# Redesigning an antibody Fv against an Atopomonas protein

The target is a putative polyhydroxyalkanoic acid system protein from Atopomonas: MAIRIERDHALGLDEARNRAEQLAAKLAQKFDVRYRWEGNTLQFKRSGVDGKIDVAEHRIALFMSLGLMLAPLAGTIRGEIEKTLDQWLEE

The starting Fv, numbered sequentially along each chain: VH: QVQLVQSGGGVVQPRRSLRLSCAASGFTFSDHSMHWVRQAPGKGLEWVAVIIRRGGTEYYADSVKGRFTVSRDNSKNTLYLQMNSLRAEDTSVYYCARSGIRRDPRTGRYIRDHTWGQGTLVTVSS VL: QPVLTQPPSASGSPGQRVTISCSGSSSNIGNTGVNWYQQLPGTAPKLLIYSNKNRPSGVPDRFSGSKSGTSASLAISGLQSEDEAVYYCAAMPLLDHIVYVFGGGTKLTVL

Backbone model:
Amino acid sequence: MAIRIERDHALGLDEARNRAEQLAAKLAQKFDVRYRWEGNTLQFKRSGVDGKIDVAEHRIALFMSLGLMLAPLAGTIRGEIEKTLDQWLEE
Amino acid sequence: QVQLVQSGGGVVQPRRSLRLSCAASGFTFSDHSMHWVRQAPGKGLEWVAVIIRRGGTEYYADSVKGRFTVSRDNSKNTLYLQMNSLRAEDTSVYYCARSGIRRDPRTGRYIRDHTWGQGTLVTVSS
Amino acid sequence: QPVLTQPPSASGSPGQRVTISCSGSSSNIGNTGVNWYQQLPGTAPKLLIYSNKNRPSGVPDRFSGSKSGTSASLAISGLQSEDEAVYYCAAMPLLDHIVYVFGGGTKLTVL
């Protein structure tokens, strides 16, 4: 099960990284995933999740592949991510 | 040229209703979230409501929840605010506003570009 | 108690630098972007600064914004008589829904 979400933004790189980390922290708490930065890419680390958030000056792109344990929650996870990104990017 | 032209204000008695309109031009209306912001005479700005782009989710300030409804008609490029059960404290100039970003063609950077209507006075008086 | 607190007034002479503060909390300024709006007498507000420090097209670089911790500041250098206006900070608190909040506004008088 794959989730792909992309958004243009006017935040700039530093603020976009801050927002990406806030999103990752929310996902970590709600869905028990961990994350770390590799350059401007935030990588998710958990059994059953292969995902990243690519942060650029004018774009955020999220990609997640969900394994067996989280696949039934794919719609909920997508919904939470889209809602959060839309809220933060509407500022 | 982006424009927001407001109408529908006036004097109205308490507990009555009024509908404000905000006609948009110069941009793809359905691609933008739209806000209502009000300002009581001599007072500061108060955010009232938003409708998320494409006629999506609506959010309201606590002061108006249950009484006001924001809506849009994308075929008419028009934003509305239906105000029911009006109170004296709702007396304000009401602004519609477009939030959004655009690409600056000179620099290639995205910038935030907000546009506000001219404002419409609503007076709630006995 | 207002969510975002601004001084009610500020003043300066032409050519001077003036700062206007905006105090918030970790749930808003501490974790979200701060916008600043200018409202000239008798007009609709206009966006002056977004995401703490960025200027929209057409806003002169003598307007600048900054943020530290839970406080934000608008600075106006080379003050001009046409800068006489009310200035509002605003933020979207970090919530599961949208709530947009303005500060109380600061009336800037140019002496």

All structures and binding outcomes here come from computation, not experiment.

## Step 1. Heavy-chain R109Y/R112S, light-chain G33S

Heavy-chain Arg109 pairs with target Glu57 and rests on His58. Arg112 hydrogen-bonds to the target's Leu89 backbone, and the light-chain Gly33 backbone to Glu91.

Predicted affinity is far lower, and the starting design remains the incumbent. No reliable pose emerges. Removing two arginines from an acidic neighbourhood is a plausible cause.

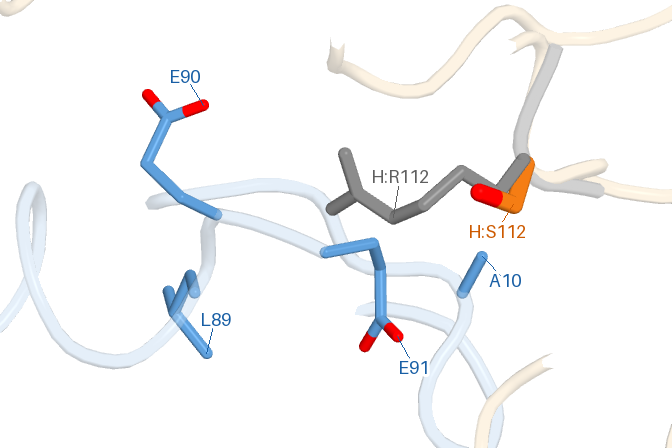
Heavy-chain R112S near target Leu89, Glu90 and Glu91, with the old side chain gray, the new one orange and target residues blue. Here and below, any dashes link polar atoms that lie close in one sampled model; the discussion ignores those that don't recur across predictions.

## Step 2. Heavy-chain R109V, light-chain M92Y

Arg109 again gives up its salt bridge to target Glu57, while Met92 lies against target Glu90 and Glu91.

The modelled interface deteriorates sharply, leaving the pose uncertain. Valine cannot pair with a carboxylate, and a rigid tyrosine may fit poorly where flexible methionine sat.

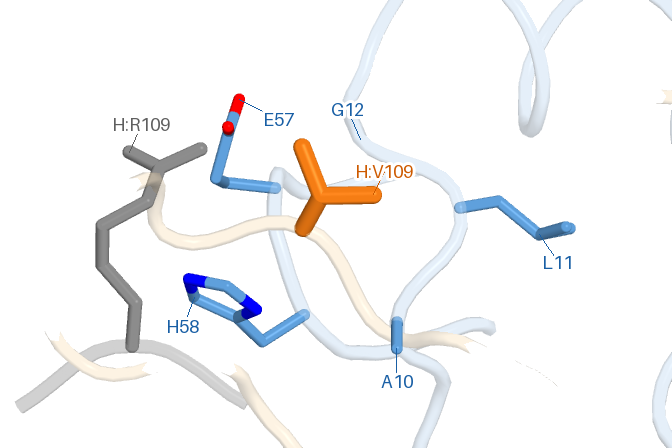
Heavy-chain R109V, overlaid on the earlier pose, near target Glu57 and His58.

## Step 3. Heavy-chain Y110M

Tyr110, in CDR-H3, hydrogen-bonds to target Asp8 and packs against Asp8, Ala10 and His58.

Predicted affinity is higher, making this the incumbent. Met110 loses Asp8 but retains the other packing and a backbone bond to His58. Elsewhere, heavy-chain Arg54 and Tyr59 reach target Asp86 and Gln87, suggesting that the slimmer side chain lets the Fv settle differently.

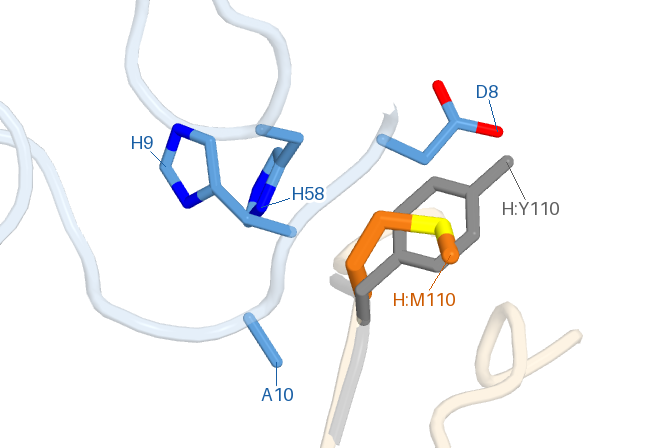
Heavy-chain Y110M beside target Asp8, Ala10 and His58.

## Step 4. Heavy-chain I52V/S99P, light-chain S51D

Ile52 packs against target Glu90, Ser99 hydrogen-bonds to it, and Ser51 touches target Leu11.

Predicted affinity is much lower, with no dependable pose. Proline removes a hydroxyl and constrains CDR-H3, while aspartate puts charge beside a leucine; either could be responsible.

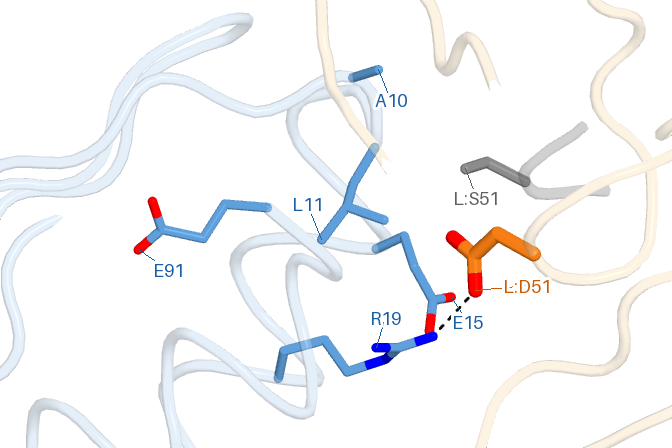
Light-chain S51D near target Leu11 and Glu15.

## Step 5. Light-chain N54Y/Y100K

Asn54, in CDR-L2, hydrogen-bonds to the target's Leu11 backbone. Tyr100, in CDR-L3, has no consistent contact.

The modelled interface improves, and both changes are carried forward. Tyr54 covers target Gly12, light-chain Ser51 takes over the Leu11 bond, and Lys100 grazes target Glu91. Glycine leaves room for a ring and lysine complements an acid, so both may help, although two heavy-chain bonds to target Glu90 disappear.

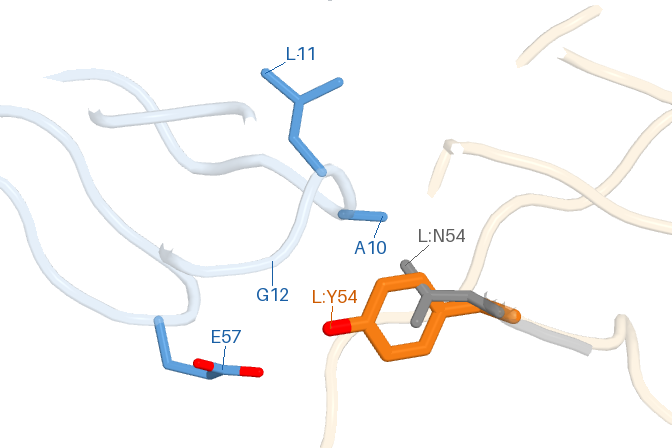
Light-chain N54Y beside target Leu11, Gly12 and Glu57.

## Step 6. Light-chain N31K

Asn31, in CDR-L1, packs against target Gln22 and bonds to it through its own backbone.

Predicted affinity is essentially unchanged, so the incumbent stays. Lys31 makes both contacts too, as might be expected when the hydrogen bond needs no particular side chain.

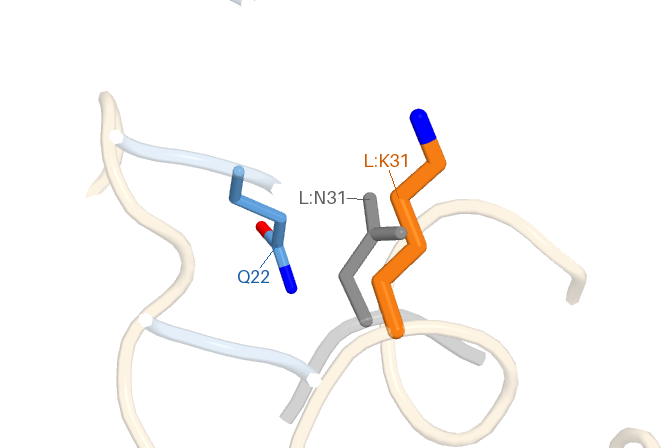
Light-chain N31K beside target Gln22.

## Step 7. Heavy-chain M110R, light-chain Y54N

Met110 lies against target Asp8, Ala10 and His58; Tyr54 covers target Gly12.

A large deterioration of the modelled interface follows. Arg110 forms a salt bridge with Asp8 but leaves Ala10 and approaches the like charge of target Arg59. Asn54 only brushes the target, and two light-chain contacts with target Glu15 vanish. The new bridge apparently cannot offset these costs.

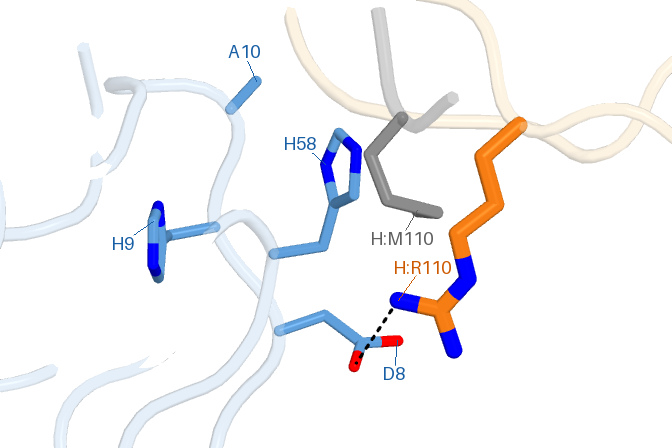
Heavy-chain M110R near target Asp8, Ala10 and His58.

## Step 8. Heavy-chain T57D, light-chain N31K/T32S

Thr57 touches target Lys83, Asn31 meets Gln22, and Thr32 hydrogen-bonds to Arg19.

Predicted affinity is higher, and all three changes enter the incumbent. Asp57 has no stable contact, Lys31 holds Gln22, and Ser32 sits loosely. New backbone bonds join light-chain Gly30 and Met92 to target Asn18 and Arg19, and heavy-chain Met110 to His58. N31K was neutral alone; the smaller serine may allow a closer approach, but its contribution is not isolated.

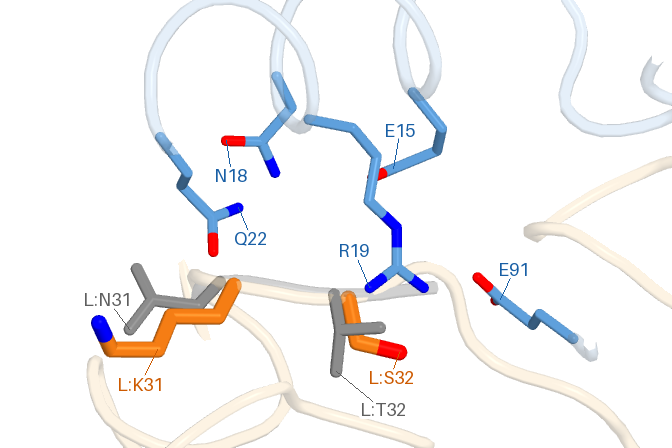
Light-chain N31K/T32S near target Asn18, Arg19 and Gln22.

## Step 9. Heavy-chain S33R/S99D, light-chain Y54Q

Both serines hydrogen-bond to target Glu90. Tyr54 covers target Gly12 and now bonds to Glu57.

The modelled interface deteriorates greatly. Arg33 pairs with Glu90 and Glu91, but Asp99 brings negative charge close to Glu91, and Gln54 makes only glancing contact. Repulsion and lost packing probably outweigh the salt bridges.

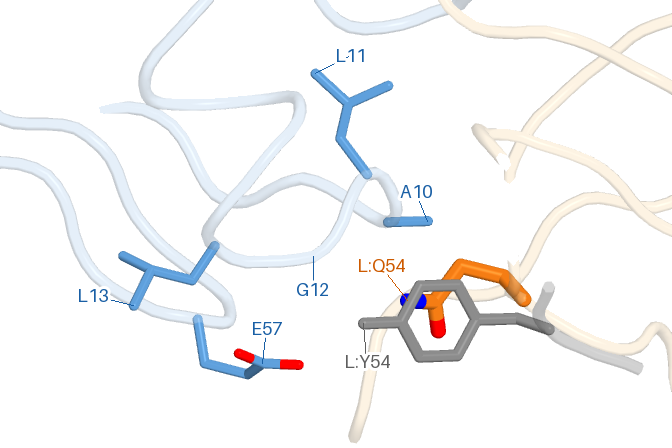
Light-chain Y54Q near target Gly12 and Glu57.

## Step 10. Heavy-chain S99W, light-chain S32R/V34P

Ser99 bonds to the target's Glu90 backbone, Ser32 skims the helix bearing target Arg19, and Val34 has no lasting contact.

Predicted affinity is far lower. Trp99 scarcely reaches Glu90, and Pro34 adds no contact. Arg32 bonds to target Gln22, which light-chain Lys31 releases. Extra bulk or the proline may displace the loops.

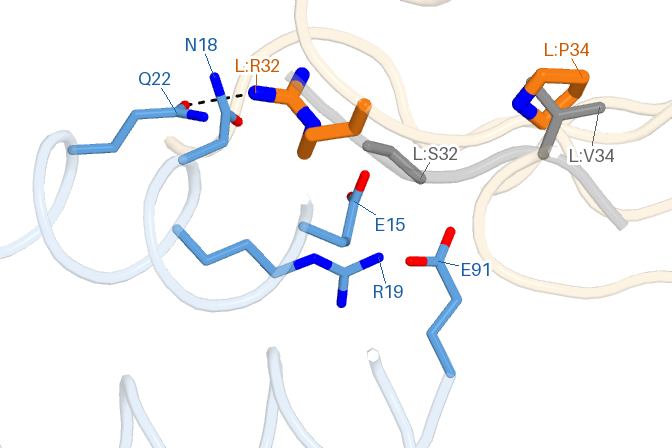
Light-chain S32R/V34P near target Arg19, Gln22 and Glu91.

## Step 11. Heavy-chain Y59K, light-chain S32L

Tyr59, in CDR-H2, both packs against and hydrogen-bonds to target Gln87. Ser32 lies loosely by target Glu15, Asn18 and Arg19.

The modelled interface deteriorates. Lys59 finds no steady partner and Leu32 gains no firm packing, so losing the ring's grip on Gln87 is a likely cost.

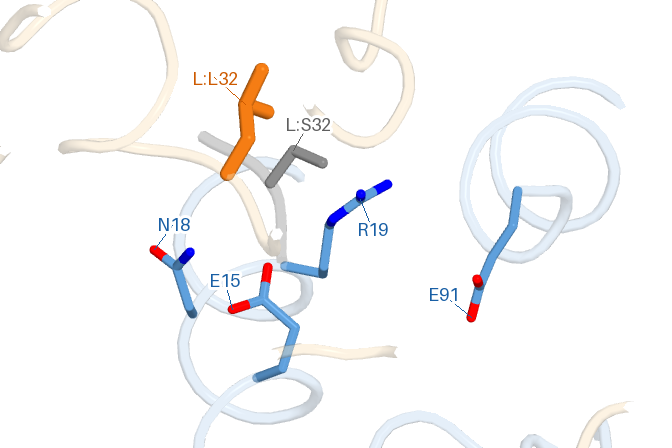
Light-chain S32L near target Glu15, Asn18 and Arg19.

## Step 12. Heavy-chain H114Q, light-chain P93M

Neither His114, in CDR-H3, nor Pro93, in CDR-L3, consistently touches the target.

Predicted affinity holds about level, and the incumbent stands. Met93 stays out of contact. Gln114 bonds to target Glu91 while heavy-chain Arg112 loses its bond to that residue, perhaps an even exchange.

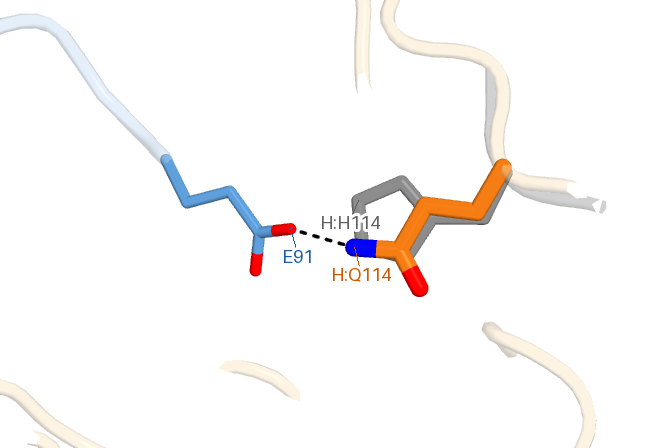
Heavy-chain H114Q beside target Glu91.

## Step 13. Heavy-chain R53N, light-chain Y54R

Arg53 only grazes target Glu90, whereas Tyr54 engages target Gly12 and Glu57.

Predicted affinity is lower. Asn53 remains marginal. Arg54 pairs with Glu57 and contacts target Ala10, but leaves Gly12, and light-chain backbone bonds to target Asn18 and Gln87 are lost. The ring may seat this loop better, though removing Arg53's charge could also matter.

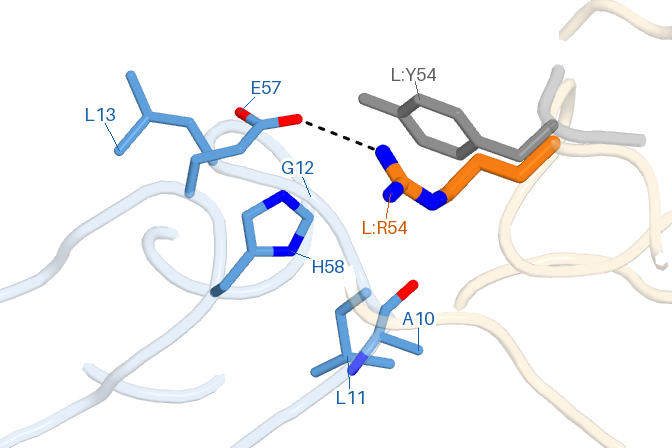
Light-chain Y54R near target Ala10, Gly12 and Glu57.

## Step 14. Heavy-chain H114Q

His114, which has no regular target partner, is now changed alone.

The modelled interface is about as good as before, and the change is not kept. Gln114 makes no steady contact, so its earlier bond to target Glu91 appears unreliable.

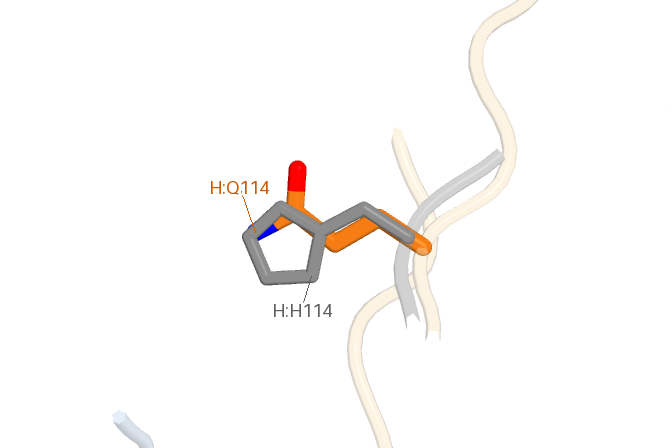
Heavy-chain H114Q, with no target residue near enough to draw.

## Step 15. Heavy-chain I52Y/M110R

Ile52 brushes target Asp86. Met110 packs against target Ala10 and His58, with a backbone bond to the latter.

The modelled interface deteriorates markedly. Tyr52 meets target Gln87, while heavy-chain Tyr59 loses its packing there. Arg110 again pairs with Asp8 and abandons Ala10, suggesting that nonpolar packing suits this site better, although arginine is never tried alone.

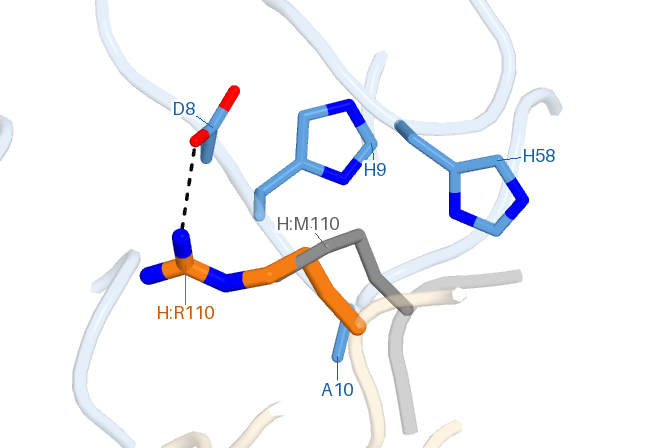
Heavy-chain M110R beside target Asp8, Ala10 and His58.

## What the target favors

The best design comes from step 8 and carries heavy-chain T57D/Y110M and light-chain N31K/T32S/N54Y/Y100K. Its predicted affinity is far higher than the starting design's, and its interface is modelled with confidence.

Its sequence is: VH: QVQLVQSGGGVVQPRRSLRLSCAASGFTFSDHSMHWVRQAPGKGLEWVAVIIRRGGDEYYADSVKGRFTVSRDNSKNTLYLQMNSLRAEDTSVYYCARSGIRRDPRTGRMIRDHTWGQGTLVTVSS VL: QPVLTQPPSASGSPGQRVTISCSGSSSNIGKSGVNWYQQLPGTAPKLLIYSNKYRPSGVPDRFSGSKSGTSASLAISGLQSEDEAVYYCAAMPLLDHIVKVFGGGTKLTVL

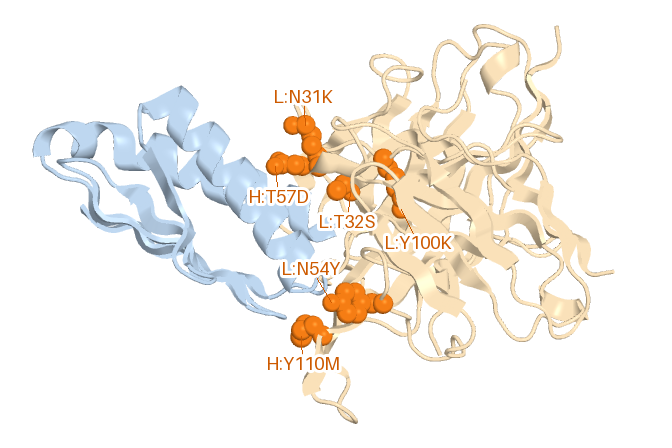
The final complex, target pale blue and binder pale orange, with side chains that differ from the start as orange spheres.

Around target Ala10 and His58, the predictions favor nonpolar packing from heavy-chain Ile101 and Met110, with Arg109 alongside. Over target Gly12 and Glu57, they favor an aromatic hydrogen-bonding residue, light-chain Tyr54.

At the target's acidic end, Glu90 and Glu91, they favor small hydroxyl residues at heavy-chain 33 and 99, plus heavy-chain Arg112 and flexible light-chain Met92. Heavy-chain Tyr59 holds nearby target Gln87. Along the target helix from Glu15 to Gln22, they favor CDR-L1 backbone bonds and a small residue at light-chain 32, with light-chain Asn52 and Lys67 meeting Glu15.

Most of these preferences are inferred from combined changes. With that caution, the predictions argue against proline, acid or bulk at heavy-chain 99, removing the arginines at heavy-chain 109 and 112, and trading established packing for a new salt bridge.